# An antibody Fv against acyl carrier protein

The starting design is an antibody Fv that sits across a largely helical, acidic face of acyl carrier protein.

Target sequence: MLEQIKKMVADNLGVEESKITENASFKDDLGADSLDLFELTMALEDEYGIEIPSEDLEKIVTVGDVVEYVNAHKE

Starting design: VH: EVQLVESGGGLVQPKGSLKLSCAASGFTFSDYLMNWVRQAPGKGLEWVARISIAKFNSATYYADSVKDRFTISRDDSQSMLYLQMNNLKTEDTAMYYCVRRPVIELGYVVVSYFDYWGQGTLVTVSA VL: DIQMTQSTSSLSASLGDRVTISCRASQDISNYLNWYQQKPDGTVKVLIYYASNLQSGVPSRFSGSGSGTDYSLTISNLEQEDIATYFCQQTYRRPATFGGGTKLEIK

Backbone model:
């Protein structure tokens, strides 16, 4: 799961997958803006069949947060 | 001044096709998510489709009611948004609006809304 | 999908009145609620976003309030130009859905 999420992040943010770590912050380390995060959540919803309400975007700060979120909400 | 001008509406028979256009001006079109929203006569508003910017491969999203029949697309060099509508049904009869959707921060929350709307183009699907 | 209900479909009021239009969501939407005005000629503009934030250029007689599942748009000191249909919209979960609209007329 982590490697799949790293690939999605790399593809959506246009960064090299090798630069993405579990503790990497989307905004501070990977240069994501609000539109990037909005779009990433749409891609995650489609890939994992989950719903991410708008309020939960604030809980998704690092790549590791995404892994935890998906694991907690997948089934 | 932000402007969105729809065209291409008209009368079409069921199972027919129609392509809508939206000409955008007054802003950097390529930076914005773009949407189609429709309103059946005497009814409320229904979101139809959304297209992302080129950074996200112009990813597309559709309402279930139009999925596999409608195709949203954009031409950033001409600042144009399109909606290809195939296999049209009478329930697709509506005014179709071209809509801009910014994503902004408000304090620590991320919000989005439909800030600019075109005046609409009418599509009538009738036998 | 989240259902948005505007229980009043049509409302008549006098110039200068204070008018309140209600909107209810089928679940908590945590203030992810917008209000739109559709004039009789069909033109649409946003009035309020995130429950209570006034869009730039919208008169201050418009205000939004509410939380959870229950939201309201208030127009103080009703003017002739406020003849329109008003729609709420949630953006908490996709797809973004609209209420059925409340048509406001002047007596």
């Amino acid at each position: 799961m982590l490697e799949q999420i790293k690939k999605m992040v790399a593809d959506n943010l246009g960064v090299e997958e090798s630069k993405i770590t579990e503790n990497a912050s989307f905004k501070d380390d990977l240069g994501a803006d609000s539109l990037d995060l909005f779009e990433l959540t749409m891609a995650l919803e489609d890939e994992y069949g989950i719903e991410i309400p708008s309020e939960d975007l604030e809980k998704i700060v690092t790549v590791g947060d995404v892994v935890e979120y998906v694991n907690a909400h997948k089934e | 001044e932000v402007q969105l001008v729809e065209s291409g509406g008209g009368l079409v028979q069921p199972k027919g096709s129609l392509k809508l256009s939206c000409a955008a001006s007054g802003f950097t079109f390529s930076d914005y998510l773009m949407n189609w929203v429709r309103q059946a006569p005497g009814k409320g508003l229904e979101w139809v489709a959304r297209i992302s910017i080129a950074k996200f491969n112009s990813a597309t999203y559709y309402a279930d009611s139009v999925k596999d029949r409608f195709t949203i697309s954009r031409d950033d060099s001409q600042s144009m948004l399109y909606l290809q509508m195939n296999n049209l049904k009478t329930e697709d009869t509506a005014m179709y609006y071209c809509v801009r959707r910014p994503v902004i921060e408000l304090g620590y929350v991320v919000v989005s809304y439909f800030d600019y709307w075109g005046q609409g183009t009418l599509v009538t699907v009738s036998a | 999908d989240i259902q948005m209900t505007q229980s009043t479909s049509s409302l008549s009021a006098s110039l200068g009145d204070r008018v309140t239009i209600s909107c209810r969501a089928s679940q908590d939407i945590s203030n992810y609620l917008n209000w739109y005005q559709q004039k009789p000629d069909g033109t649409v503009k946003v009035l309020i976003y995130y429950a209570s934030n006034l869009q730039s250029g919208v008169p201050s007689r418009f205000s939004g309030s509410g939380s959870g599942t229950d939201y309201s748009l208030t127009i103080s000191n009703l003017e002739q130009e406020d003849i329109a249909t008003y729609f709420c919209q949630q953006t908490y979960r996709r797809p973004a859905t609209f209420g059925g609209g409340t048509k406001l007329e002047i007596k």

All structures and binding outcomes here come from computation rather than measurement. Residues are numbered sequentially along each chain, without an antibody numbering scheme.

Heavy-chain L33, F56 and V103 cover a hydrophobic patch around target L35 and F38, while heavy-chain R50, K55 and E105 form salt bridges with target E39, D36 and K27, respectively. The light chain follows the target from E51 to E55, and light-chain R94 reaches target E45 and D46. This design is the current lead as the trials begin.

## Trial 1: light-chain S30->D + Y92->W

With these swaps, the binder is predicted to grip far worse. In the lead, light-chain S30 hydrogen-bonds to target E55, and light-chain Y92 rests on target P53 while its backbone bonds to S54. Aspartate may repel the glutamate and tryptophan may crowd the proline, but no reliable pose emerges to show either.

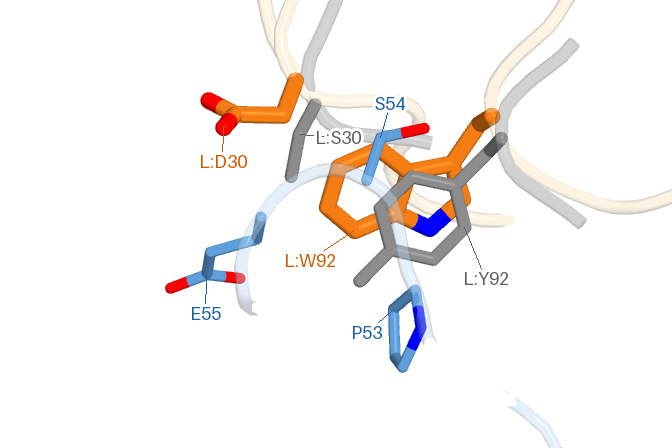
Light-chain S30->D + Y92->W beside target P53, S54 and E55, with old side chains gray, new ones orange and target residues blue. These views use one predicted model apiece and draw its polar contacts as dashes; the text follows the consensus of the predictions, so the two can differ.

## Trial 2: heavy-chain L33->Y + R101->Q

This pair is computed to fall far short of the current lead. Heavy-chain L33 originally lies against target L35 and F38, and heavy-chain R101 grazes that phenylalanine. Tyrosine may be too large for the leucine's space, although the variant's contacts are uncertain.

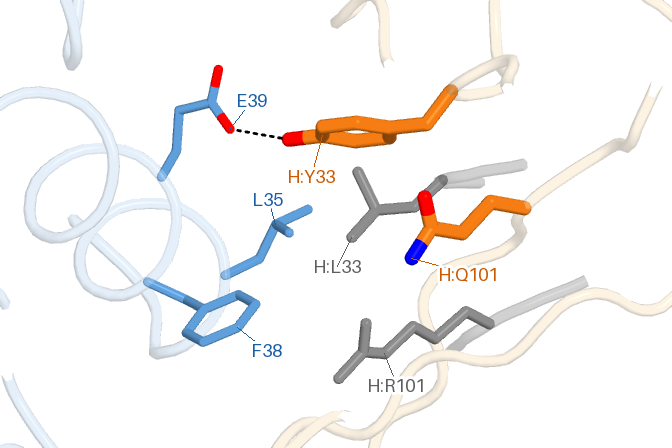
Heavy-chain L33->Y + R101->Q near target L35, F38 and E39.

## Trial 3: heavy-chain L33->Q + K55->H + V110->L

Modelled with the target, this variant seems a far weaker binder and has no dependable placement. Glutamine brings polarity to the hydrophobic patch, and mostly neutral histidine probably forfeits the salt bridge to target D36. Leucine also enlarges a side chain already touching target S34 and L57.

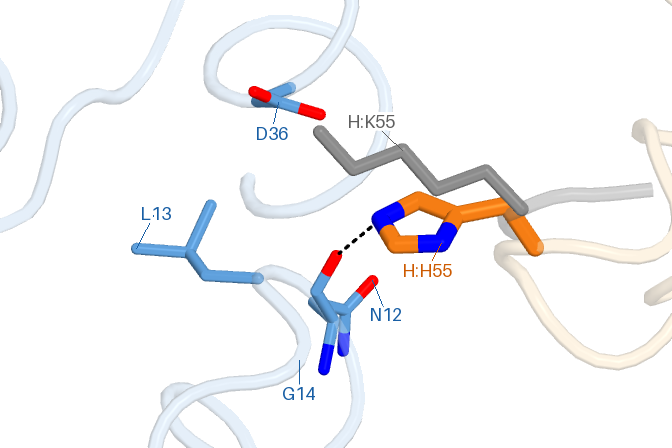
Heavy-chain K55->H with target N12, L13, G14 and D36.

## Trial 4: heavy-chain L33->Y + K55->S

These swaps make the predicted grip far worse and leave the pose unresolved. Serine lacks both the length that brings lysine against target L13 and the charge that pairs with target D36. Tyrosine again features in a large loss, though it is not tested alone.

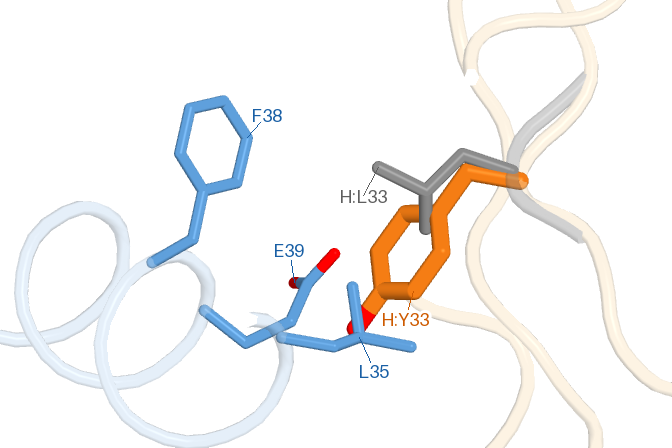
Heavy-chain L33->Y, overlaid on the earlier pose, near target L35, F38 and E39.

## Trial 5: heavy-chain V103->I + light-chain T91->S + Y92->E

This set is predicted to underperform the current lead by a wide margin. Two swaps are conservative, but glutamate replaces a ring resting on target P53 and adds negative charge near target E55. That makes it a plausible cause, with no trustworthy pose to confirm it.

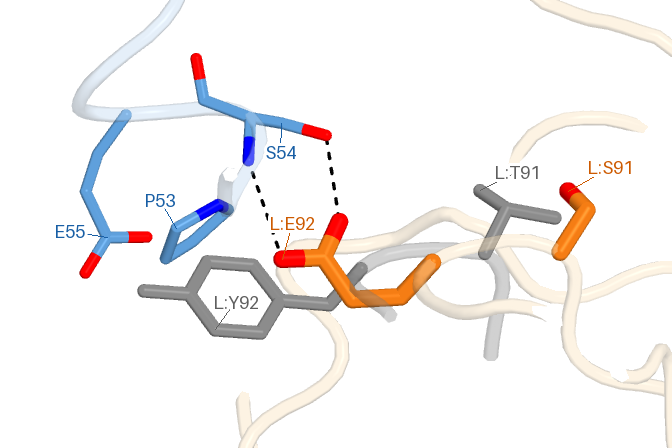
Light-chain T91->S + Y92->E beside target P53, S54 and E55.

## Trial 6: heavy-chain L33->I + R101->L

The modelled variant appears to bind far more weakly. Both new residues are hydrophobic, so hydrophobicity alone seems insufficient beside target L35 and F38. Isoleucine branches closer to the backbone than leucine and may fit poorly, but the new geometry is too uncertain to tell.

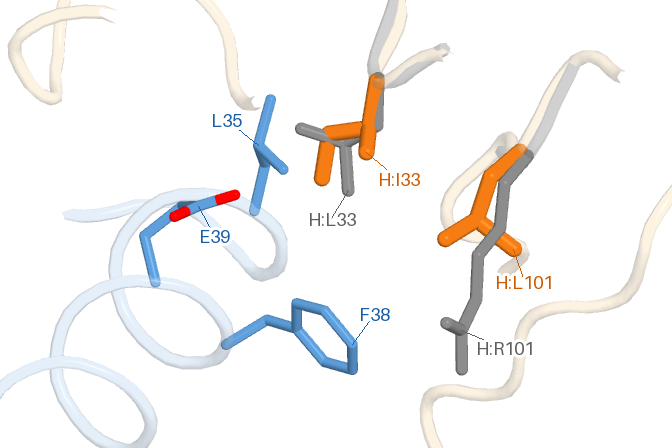
Heavy-chain L33->I + R101->L, overlaid on the earlier pose, near target L35, F38 and E39.

## Trial 7: heavy-chain S52->Q + K55->Y

With this pair, the binder is expected to hold far less well, and it cannot be placed reliably. The original serine hydrogen-bonds to target E39, and the lysine pairs with target D36. A longer glutamine and an uncharged tyrosine could disrupt both links.

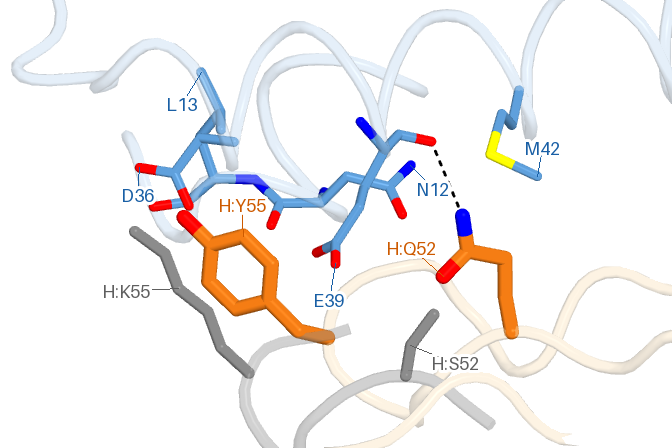
Heavy-chain S52->Q + K55->Y with target L13, D36 and E39.

## Trial 8: heavy-chain F56->Y + light-chain S30->R + Y32->K

These swaps rank far below the current lead in predicted binding, with no clear pose. Positive charge might seem suited to target E55, but lysine removes a ring lying against target S54 and E55. The heavy-chain swap also adds a hydroxyl where phenylalanine nestles among target N12, L35, D36 and E39.

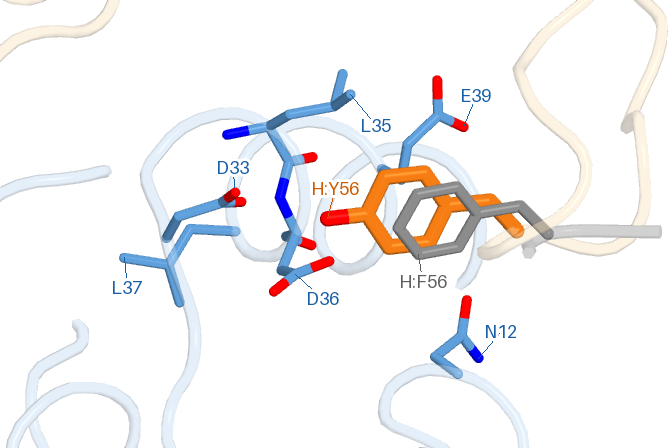
Heavy-chain F56->Y, overlaid on the earlier pose, among target N12, L35, D36 and E39.

## Trial 9: heavy-chain S52->R + K55->N + light-chain R94->H

In the model, this variant looks far weaker, and its contacts remain undefined. It replaces the residues that form salt bridges with target D36, E45 and D46. The new arginine evidently does not compensate, perhaps because it overfills the serine's place beside target E39.

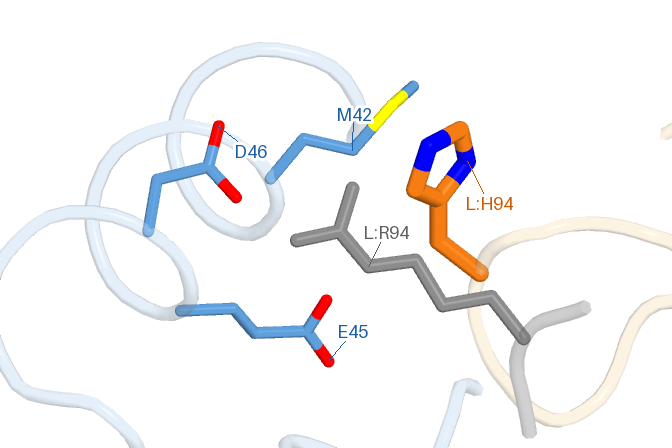
Light-chain R94->H near target M42, E45 and D46.

## Trial 10: heavy-chain D31->R + Y108->W + light-chain Y92->K

With these swaps, the computed grip is far worse, so the starting design remains the current lead. Heavy-chain D31 and Y108 only brush target L35 and E58, respectively, whereas light-chain Y92 sits against target P53. Without a credible new pose, the loss cannot be assigned.

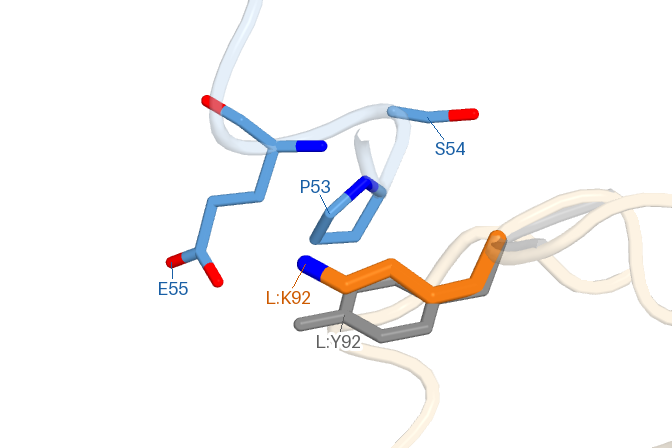
Light-chain Y92->K, overlaid on the earlier pose, beside target P53, S54 and E55.

## Trial 11: heavy-chain V103->I + light-chain Y32->F + Y92->V

This set is predicted to outperform the current lead, and all three swaps carry forward. Isoleucine keeps the contacts with target S34, L35 and F38. Phenylalanine gives up a hydrogen bond to the target S54 backbone but still lies against S54 and E55. Valine retains the backbone-to-backbone bond with target S54 and shifts its packing from P53 to E55.

Elsewhere, heavy-chain R50 gains packing against target F38, and light-chain R93 against target E51. A better nonpolar fit may outweigh the lost hydrogen bonding, though the credit belongs to the whole set.

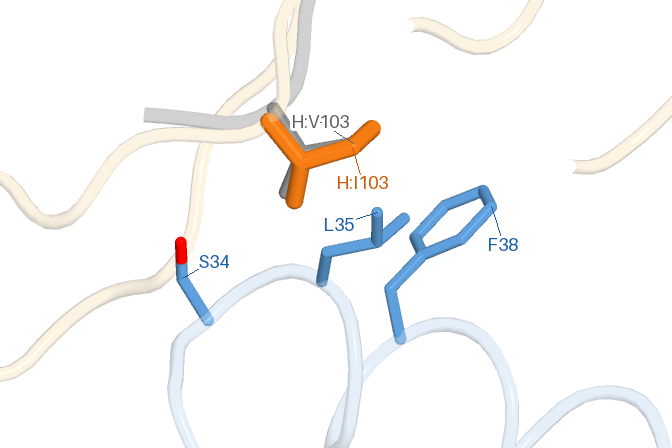
Heavy-chain V103->I with target S34, L35 and F38.

## Trial 12: light-chain S30->H + F32->L

Modelled in complex, this variant seems weaker and is not kept. Histidine preserves serine's contacts with target E55, but leucine touches only target S54, suggesting that the ring's reach to E55 matters. Light-chain V92 gains contact with target P53, while heavy-chain V110 loses target S34.

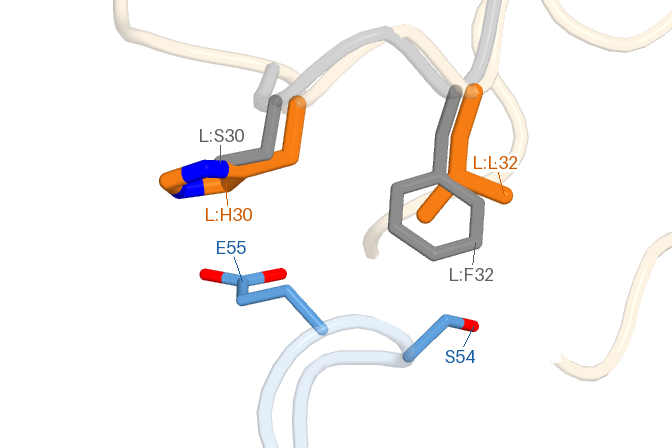
Light-chain S30->H + F32->L beside target S54 and E55.

## Trial 13: heavy-chain R101->F + S112->T

With this pair, the binder is predicted to grip better and becomes the current lead. Neither old residue holds a steady target contact, whereas both new ones press against target F38. An aromatic ring and an extra methyl group plausibly bury that phenylalanine more fully, even as heavy-chain L33 loses touch with target L35.

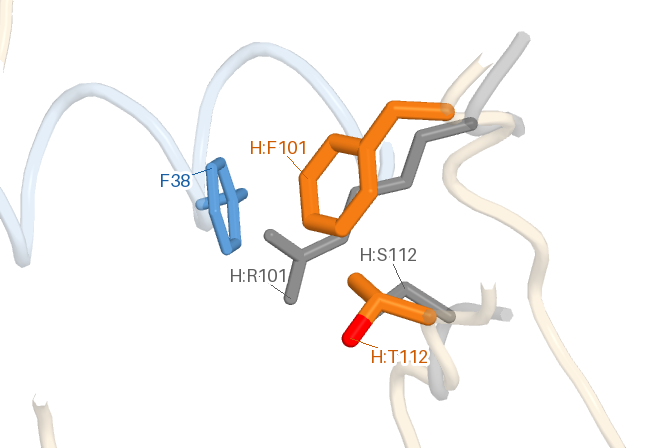
Heavy-chain R101->F + S112->T around target F38.

## Trial 14: heavy-chain S58->Y + light-chain S30->T + T91->S

These swaps are computed to surpass the current lead and are all retained. The contacts do not explain why. Heavy-chain position 58 has no consistent target partner before or after, light-chain T30 keeps the contacts with target E55, and light-chain S91 keeps the backbone bond to target S54. Light-chain R93 loses its packing against target E51.

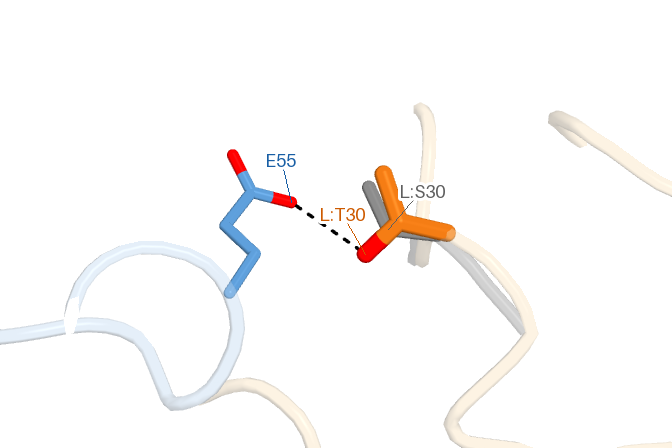
Light-chain S30->T beside target E55.

## Trial 15: heavy-chain V109->T + Y113->F + light-chain T30->S

The modelled variant seems to bind about as well, so the current lead stays. Heavy-chain T109 only skims target E58, heavy-chain position 113 still lacks a steady contact, and serine meets target E55 as threonine does. Nearly unchanged contacts fit the outcome.

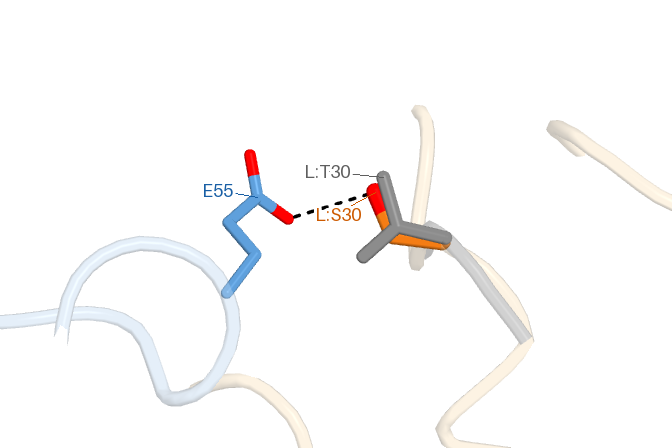
Light-chain T30->S beside target E55.

## Trial 16: light-chain T30->S + F32->Y

With these reversions, the predicted grip is worse, and neither is kept. Tyrosine adds hydrogen bonds to target E58 and the S54 backbone, and heavy-chain V109 gains contact with target E58. However, light-chain D28 now lies near the like-charged target E55, and heavy-chain F56 loses target D36. Since the serine is tolerated in trial 15, the added hydroxyl is the likelier cause, perhaps by shifting the pose.

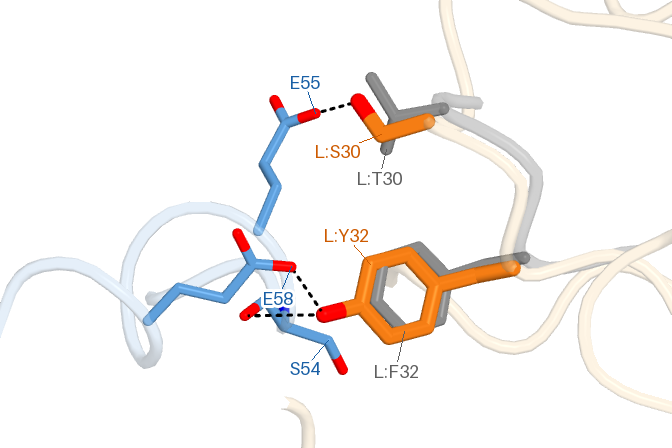
Light-chain T30->S + F32->Y with target S54, E55 and E58.

## Trial 17: heavy-chain L33->I + V109->T + light-chain F32->E

This set is predicted to trail the current lead badly, yields no reliable pose and is dropped. Glutamate replaces a ring beside target E55 with a potentially repulsive charge, and isoleucine may disturb packing at target F38. The threonine, tolerated in trial 15, is less suspect.

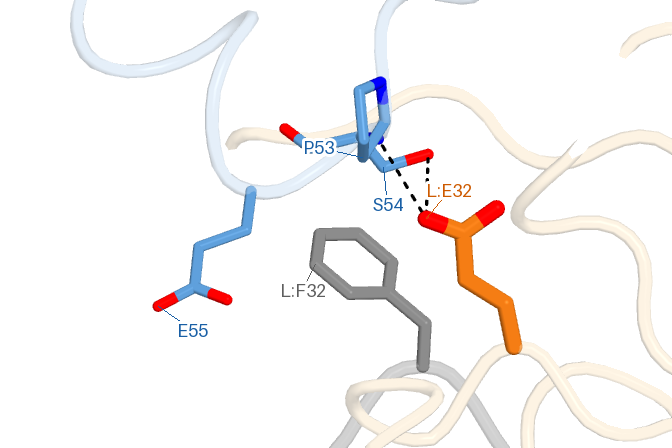
Light-chain F32->E near target P53, S54 and E55.

## The resulting design

The best design comes from trial 14 and is predicted to bind far better than the start, with a confidently modelled interface. It carries heavy-chain S58->Y + R101->F + V103->I + S112->T and light-chain S30->T + Y32->F + T91->S + Y92->V.

Final design: VH: EVQLVESGGGLVQPKGSLKLSCAASGFTFSDYLMNWVRQAPGKGLEWVARISIAKFNYATYYADSVKDRFTISRDDSQSMLYLQMNNLKTEDTAMYYCVRFPIIELGYVVVTYFDYWGQGTLVTVSA VL: DIQMTQSTSSLSASLGDRVTISCRASQDITNFLNWYQQKPDGTVKVLIYYASNLQSGVPSRFSGSGSGTDYSLTISNLEQEDIATYFCQQSVRRPATFGGGTKLEIK

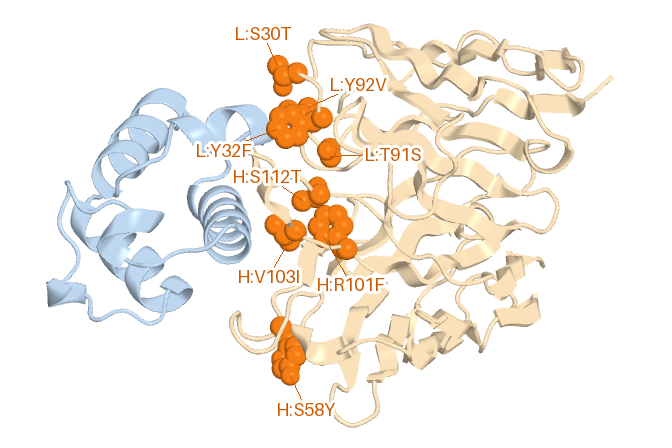
The whole final complex, with the target pale blue, the binder pale orange and side chains that differ from the start as orange spheres.

## What this target wants from a binder

The predictions favor close nonpolar packing around target L35 and F38, supplied by heavy-chain L33, F56, F101, I103 and T112. Around this patch they favor complementary charges: heavy-chain K55 and E105 for target D36 and K27, and light-chain R93 and R94 for target E51 and E45. The small heavy-chain S52 supplies a hydrogen bond to target E39.

At target S54 and E55, the preferred light-chain arrangement is phenylalanine at 32, a small hydroxyl-bearing residue at 30, and compact, uncharged residues at 91 and 92 that bond through their backbones.

The predictions discourage replacing heavy-chain L33 or K55, or placing either charge at light-chain 30, 32 or 92, although every such swap is tested alongside others. Extra hydrogen bonds do not guarantee stronger predicted binding, and here the fit of the whole interface appears to matter more.